# Side-chain swaps at an antibody interface with NAD kinase

Target, NAD kinase (nadK) from Syntrophomonas wolfei subsp. wolfei: MKIILVNNRFKENTEKKAQEIAGQLSALNVEVIIDNGLDEPYAGTVDFIMVLGGDGTMLRAARRYGQRAIPVLGVNMGTVGFLSNIEINELAEYLPLILREEYSLEARMMLEVAVFQQQSLLTRVFCLNELLLRSNSPRMLSFALEISGQKLEPYRGDGLIVSTTTGSTAYSLSAGGPIADPQLDAFIVTPVASHIINKRPLVVSPEREISLHLLEEREAIIGIDGQIKMDFGAENRVLIKRAPHPLLMVNLKAKPFFTSIDRSLQRQ

Starting antibody Fv: VH: QVQLVQSGAEVKKPGSSVKVSCKASGGTFSSYAIHWVRQAPGQGLEWMGVIIPILGTADYNQRFKGRVTITADESTSTAYMELSSLRSEDTAVYYCARGHTWKSSSGYFDYWGQGTLVTVSS VL: DIVMTQTPLSLSVTPGQPASISCRSSQSLLHSSGFNYLHWYLQKPGQSPQLLIYLGSNRASGVPDRFSGSGSGTDFTLKISRVEAEDVGVYYCMQALQTPLTFGQGTKLEIK

The site comprised the target's N-terminal Met1, the stretch from Leu99 to Ala107 running from helix through loop to strand, and neighbours including Asn29, Asp47, Ala69, Pro71, His245 and Leu248. Antibody residues carry H: (heavy chain) or L: (light chain), target residues have no prefix, and numbering is sequential along each chain. All structures and binding outcomes were computer predictions, not measurements.

Each mutant was made from, and compared with, the best design so far, called the working design. Initially this was the starting Fv, which could not be placed reliably on the target.

## CDR-H3 and the light-chain loops

According to the structural model, H:p.Trp102Tyr, H:p.Ser104Thr and H:p.Ser106Thr left binding as poor as before. A smaller aromatic ring and two added methyl groups in CDR-H3 produced no defined interface, and the starting Fv was retained.

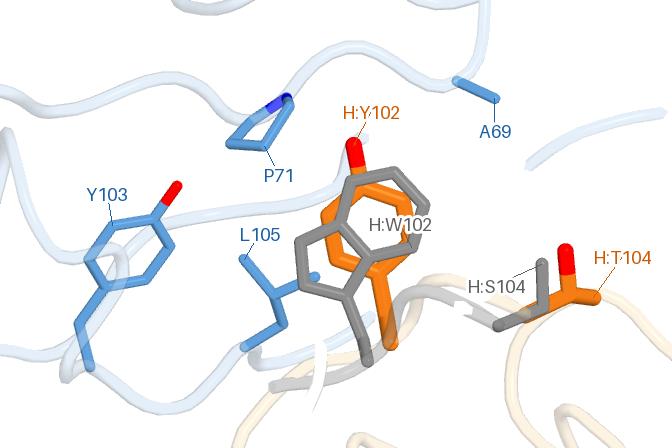
H:p.Trp102Tyr and H:p.Ser104Thr are shown with Pro71, Tyr103 and Leu105, with old side chains gray, new ones orange and target residues blue. Only one of the repeated predictions is pictured each time, with dashes for its possible hydrogen bonds; only those that persist from model to model count as bonds in the text.

Predicted binding after H:p.Trp102Val, H:p.Tyr108Lys and L:p.Phe35Trp was equally poor. This mutant traded two CDR-H3 aromatics for a branched and a charged side chain and enlarged a CDR-L1 ring. Its placement remained uncertain, and it was dropped.

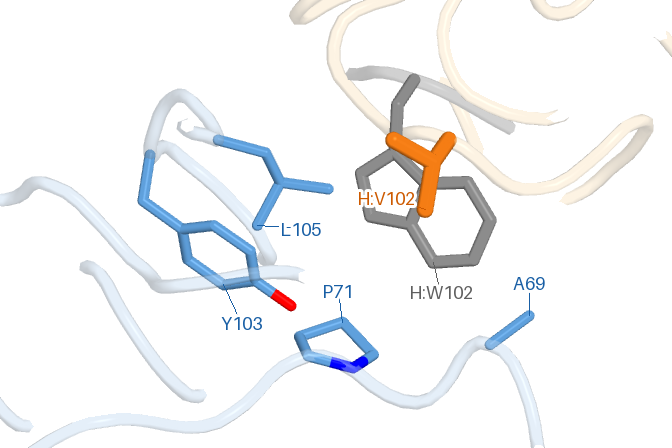
H:p.Trp102Val is shown with target Ala69, Pro71, Tyr103 and Leu105.

Introduced into the working design, H:p.Trp102Phe and H:p.Ser104Thr did not alter the poor predicted binding. With a plain phenyl ring replacing the indole, there were still no dependable contacts, and neither swap was kept.

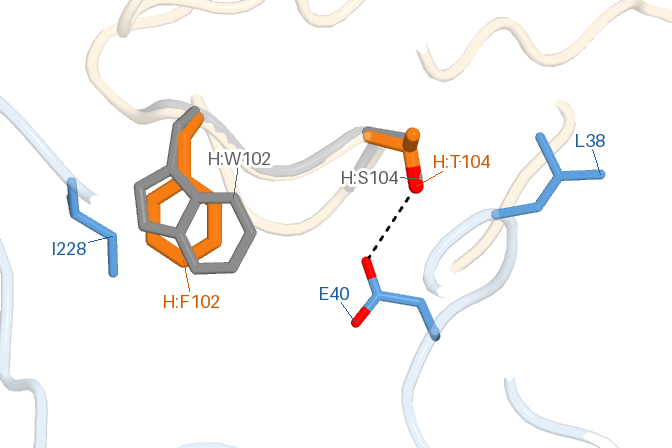
H:p.Trp102Phe and H:p.Ser104Thr appear with target Leu38, Glu40 and Ile228, with the old binder overlaid on the new pose.

The H:p.Trp102Tyr, H:p.Ser104Thr and L:p.Leu55Arg swaps enhanced predicted affinity, and this mutant became the working design. A defined interface emerged, with H:Tyr102 against Pro71 and Leu105, although H:Thr104 made no lasting contact. L:Arg55 lay along Arg100 and hydrogen-bonded to its backbone. The first mutant had shared both heavy-chain swaps, which pointed to the arginine as the useful addition, although that mutant had also carried H:Thr106.

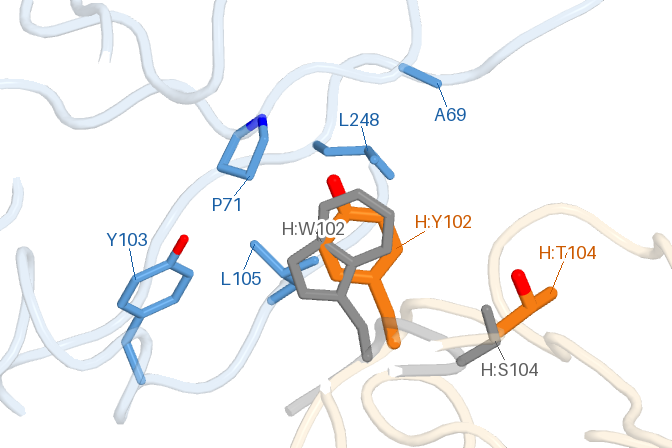
H:p.Trp102Tyr and H:p.Ser104Thr are shown with target Pro71, Tyr103, Leu105 and Leu248.

The predicted affinity of the L:p.Arg55Leu and L:p.Gln98Tyr mutant decreased, and it was discarded. The Fv no longer had a reliable orientation. L:Gln98 had made no stable contact, so the likelier cause was the loss of the hydrogen bond to Arg100, which a leucine side chain cannot donate.

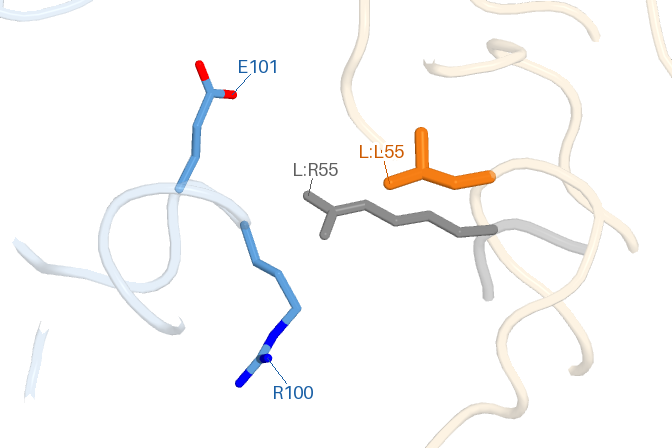
L:p.Arg55Leu is shown with target Arg100 and Glu101.

In the model, H:p.Ser31Ile, H:p.Ile54Met, H:p.Tyr102Leu, H:p.Lys103His and H:p.Ser106Tyr together decreased binding and were rejected. Previously, H:Ser31 had hydrogen-bonded to the Leu105 backbone, H:Ile54 had covered Leu105 through Ala107 and Leu248, and H:Tyr102 had rested on Pro71 and Leu105. H:Lys103 had formed a salt bridge with Glu101, which H:Ser106 only grazed. The mutant had no defined interface, but with shape and charge changing together, no single swap could be blamed.

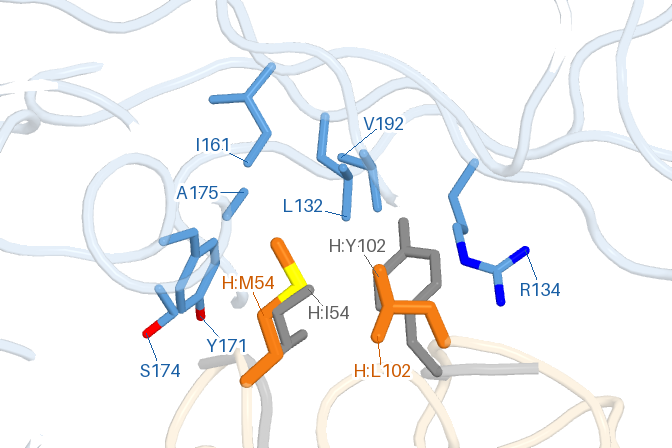
H:p.Ile54Met and H:p.Tyr102Leu appear with target Leu132, Arg134, Ile161 and Tyr171, with the old binder overlaid on the new pose.

Computed binding after L:p.Arg55Leu and L:p.Gln98Arg was weaker, and the working design stood. Placement again became uncertain once the bond from L:Arg55 to Arg100 was removed. Net charge was unchanged, suggesting that the arginine's location mattered more than its charge alone.

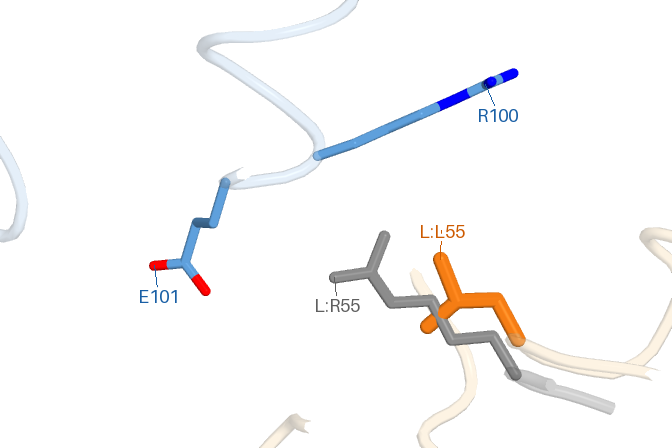
L:p.Arg55Leu is drawn alongside target Arg100 and Glu101.

## The heavy-chain loops and the target's Glu101–Leu105 segment

Swapped into the working design, H:p.Ser31Asn, H:p.Tyr102Trp, H:p.Ser106His, L:p.Ser33Ile and L:p.Arg55Leu boosted predicted binding, and all were carried forward. H:Asn31 and H:Trp102 kept their predecessors' contacts. Where the serines had scarcely reached the target, H:His106 packed against and hydrogen-bonded to Glu101, and L:Ile33 gave Met1 a hydrophobic partner. L:Leu55 still lay against Arg100, whose backbone now bonded to H:His100 instead. H:Lys103 gained packing against Glu101, while H:Leu55 lost touch with Ala69. Together, the new contacts probably made the light-chain arginine dispensable.

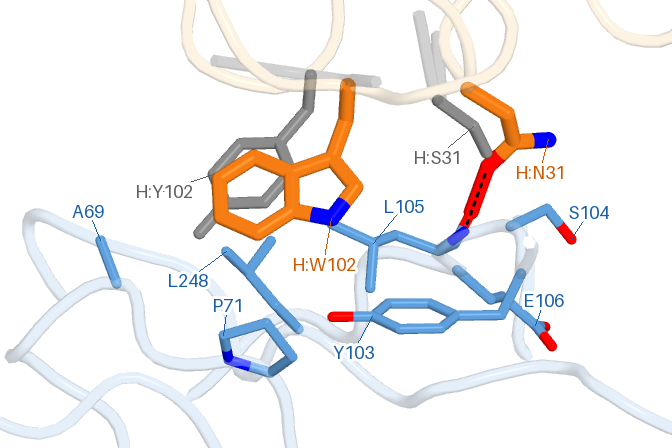
H:p.Tyr102Trp and H:p.Ser31Asn are shown with target Pro71, Tyr103, Ser104 and Leu105.

The H:p.Asn31His swap was roughly neutral for predicted affinity and was not adopted. Histidine preserved the packing against Ser104 and Leu105 and the bond to the Leu105 backbone, and it added a hydrogen bond to Ser104. That bond may have done little more than replace bonds to water.

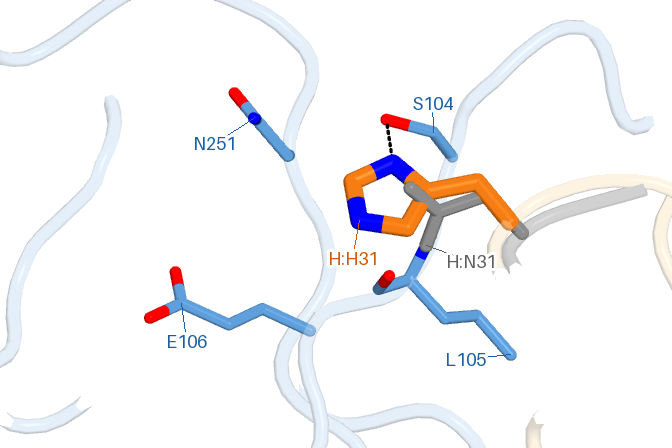
H:p.Asn31His is shown with target Ser104, Leu105, Glu106 and Asn251.

The modelled affinity of the H:p.Asn31Ser and H:p.His106Gln mutant decreased sharply, and it was discarded. H:Asn31 had engaged Ser104 and Leu105, and H:His106 had engaged Glu101, but no reliable arrangement remained. Because H:Ser31 had fitted an earlier interface, suspicion fell on the glutamine, a flexible side chain that may not reproduce the ring's fit against Glu101.

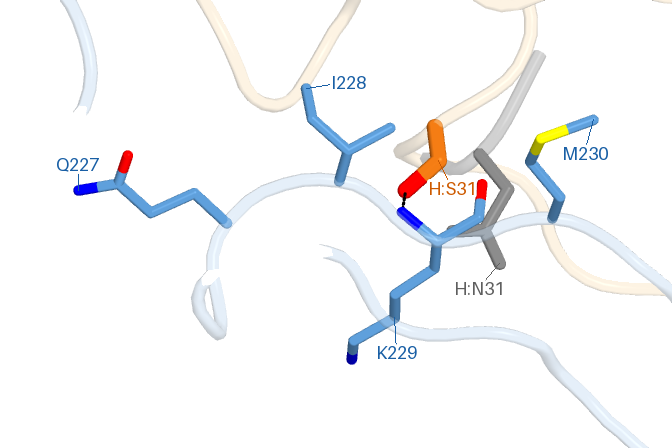
H:p.Asn31Ser appears with target Gln227, Ile228, Lys229 and Met230, with the old binder overlaid on the new pose.

According to the model, H:p.Asn31Ser with H:p.His35Ser left binding essentially unaffected, so the working design stayed. H:Ser31 lay against Ser104 and Leu105 without the backbone hydrogen bond, and neither residue at H:35 engaged the target consistently. This tolerance of H:Ser31 further implicated the loss of H:His106 in the preceding mutant.

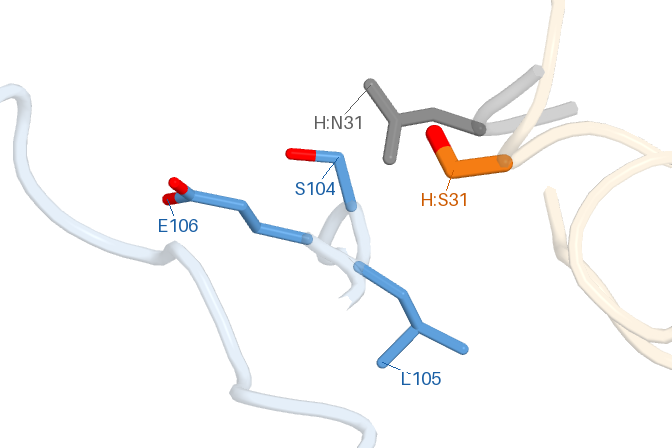
H:p.Asn31Ser is shown with target Ser104, Leu105 and Glu106.

Predicted binding after H:p.Asn31Ser and H:p.Gly56Asp was stronger, and both swaps were kept. H:Ser31 again retained the packing and lost the backbone bond, while H:Asp56, like the glycine, had no stable target partner. The contacts did not explain the gain.

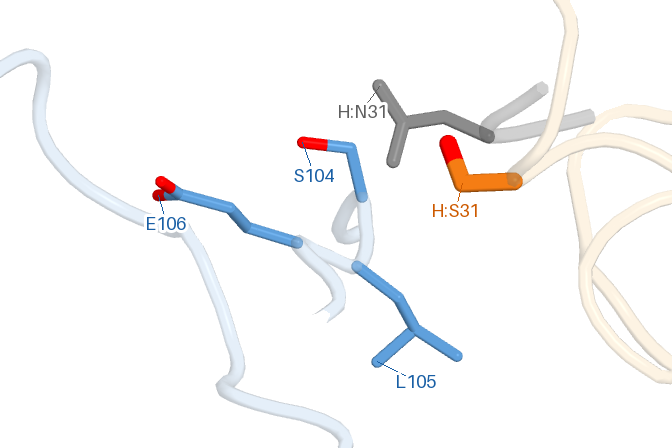
H:p.Asn31Ser is drawn alongside target Ser104, Leu105 and Glu106.

Placed in the working design, H:p.Tyr32Ser and H:p.Trp102Thr severely impaired predicted binding and were rejected. H:Tyr32 had rested on Ser104, and H:Trp102 had spanned Pro71, Tyr103 and Leu105. With both rings replaced by small polar groups, the Fv could not be placed reliably. Threonine probably could not cover that largely nonpolar patch, although the two swaps were not separated.

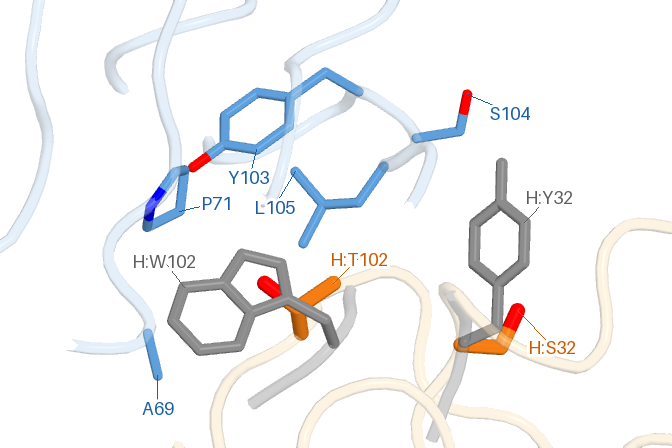
H:p.Trp102Thr and H:p.Tyr32Ser are shown with target Pro71, Tyr103, Ser104 and Leu105.

The H:p.Asp56Gly and H:p.Tyr108Trp swaps slightly enhanced predicted affinity and entered the working design. H:Tyr108 had hydrogen-bonded to Glu102, whereas H:Trp108 packed against it. The broader ring may have offset the lost bond, but the simultaneous return to H:Gly56, still without a stable contact, left the credit uncertain.

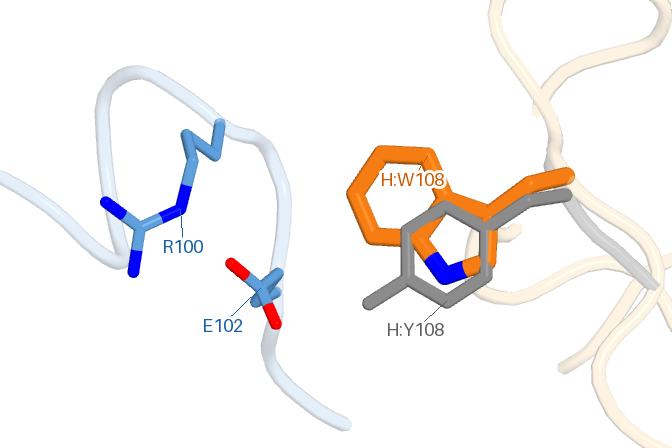
H:p.Tyr108Trp is shown with target Arg100 and Glu102.

## CDR-L1, CDR-H2 and the heavy-chain aromatics

The predicted affinity of the H:p.Val50Gly and L:p.Ser32Asp mutant increased, making it the working design. L:Asp32 kept the backbone hydrogen bond to Asn29 and added a bond to the Met1 backbone, while L:His31 gained packing against Met1. A carboxylate is a good acceptor for the amino group at a chain's start, which plausibly helped. Neither residue at H:50 made steady contact, though an indirect effect remained possible.

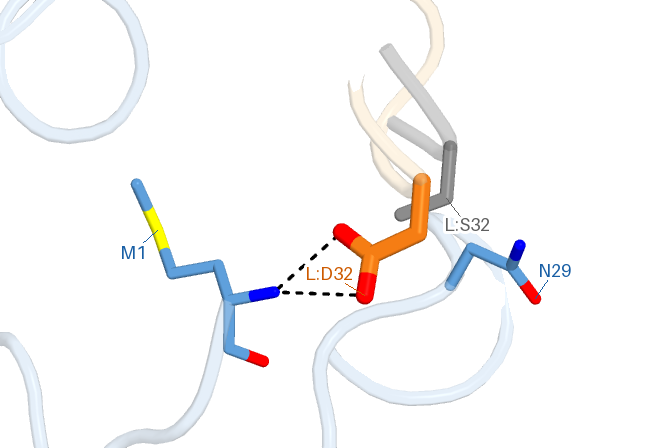
L:p.Ser32Asp is shown with target Met1 and Asn29.

In the structural model, H:p.Thr57Lys, H:p.Ala58Thr and H:p.Trp108Tyr decreased binding, and none was kept. H:Lys57 gained only glancing contact with Ala69 and His245, and H:Thr58 gained nothing stable. H:Tyr108 merely brushed Glu102, without its earlier hydrogen bond, and H:His100 also lost its packing there. Poorer coverage of Glu102 was a plausible cause.

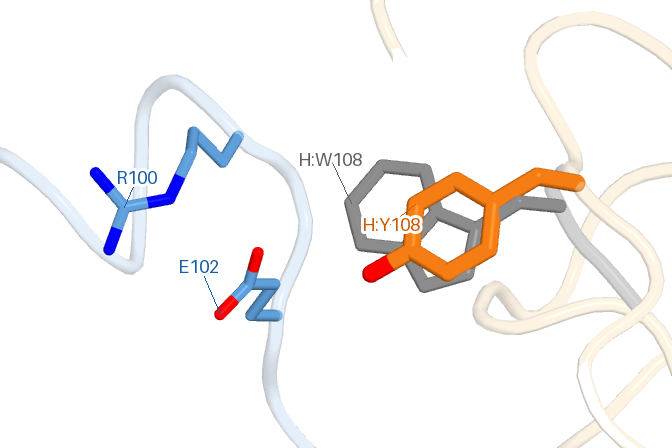
H:p.Trp108Tyr is shown with target Arg100 and Glu102.

Computed binding after H:p.Leu55Asn and H:p.Trp102Ser was far weaker, and the mutant was dropped. In the working design, H:Leu55 lay against Leu248 and, once more, Ala69, while H:Trp102 covered Pro71, Tyr103 and Leu105. The polar replacements left no defined interface, again suggesting that this surface needed hydrophobic bulk.

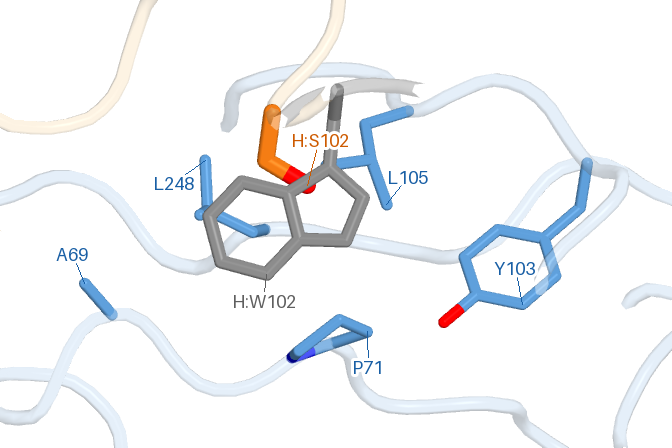
H:p.Trp102Ser is shown with target Ala69, Pro71, Tyr103, Leu105 and Leu248.

Swapped into the working design, H:p.Tyr32Phe and L:p.His31Arg boosted predicted binding and were kept. L:Arg31 preserved the packing against Met1 and formed a salt bridge with Asp47, a dual role suited to its long chain and charged tip. H:Tyr32 had by then only skimmed Tyr103 and Ser104, and H:Phe32 skimmed Tyr103 alone. The salt bridge was the likelier source of the gain, although it was not isolated.

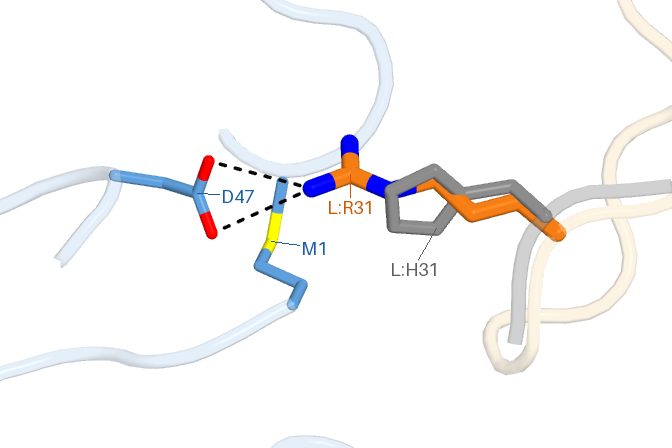
L:p.His31Arg is shown with target Met1 and Asp47.

## The whole interface

This mutant was the best design overall, with a confidently modelled interface and far better predicted binding than the starting Fv. Its net changes were H:p.Tyr32Phe, H:p.Val50Gly, H:p.Ser104Thr, H:p.Ser106His, H:p.Tyr108Trp, L:p.His31Arg, L:p.Ser32Asp and L:p.Ser33Ile.

Final Fv: VH: QVQLVQSGAEVKKPGSSVKVSCKASGGTFSSFAIHWVRQAPGQGLEWMGGIIPILGTADYNQRFKGRVTITADESTSTAYMELSSLRSEDTAVYYCARGHTWKTSHGWFDYWGQGTLVTVSS VL: DIVMTQTPLSLSVTPGQPASISCRSSQSLLRDIGFNYLHWYLQKPGQSPQLLIYLGSNRASGVPDRFSGSGSGTDFTLKISRVEAEDVGVYYCMQALQTPLTFGQGTKLEIK

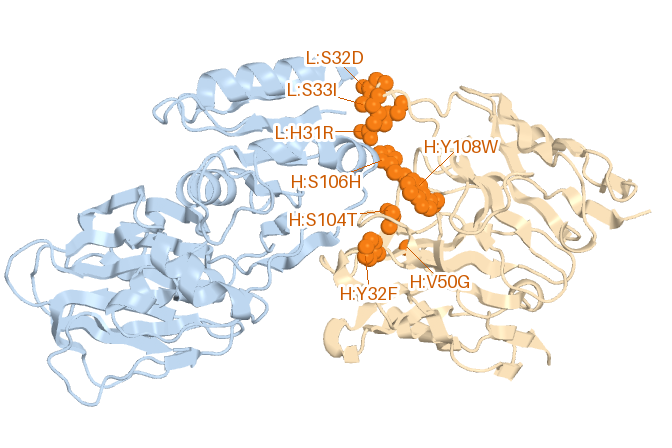
The whole final complex is shown with the target pale blue, the binder pale orange and side chains that differ from the start as orange spheres.

The predictions favored hydrophobic cover for the patch formed by Ala69, Pro71, Tyr103, Leu105 and Leu248. This came from a large aromatic at H:102, tryptophan in the best designs, together with aliphatic H:Ile54 and H:Leu55. Beside the target strand, H:31 accepted serine, asparagine or histidine.

Around Arg100, Glu101 and Glu102, they favored hydrogen bonding supported by packing. H:Lys103 and H:His106 supplied a positive charge and a hydrogen-bonding ring for Glu101, while H:His100 and H:Thr101 bonded to the target backbone. H:Trp108 covered Glu102, and nonpolar L:Phe35 and L:Leu55 lay against Arg100. At the N-terminus, the favored arrangement was a long cation at L:31 reaching Asp47, an acceptor at L:32 for the Met1 backbone and a hydrophobic side chain at L:33 against Met1.

The predictions disfavored mutants with small polar residues at H:102, asparagine at H:55 or glutamine at H:106, although each was seen only alongside another swap. They also disfavored removing L:Arg55 until other contacts, including another bond to the Arg100 backbone, could take its place.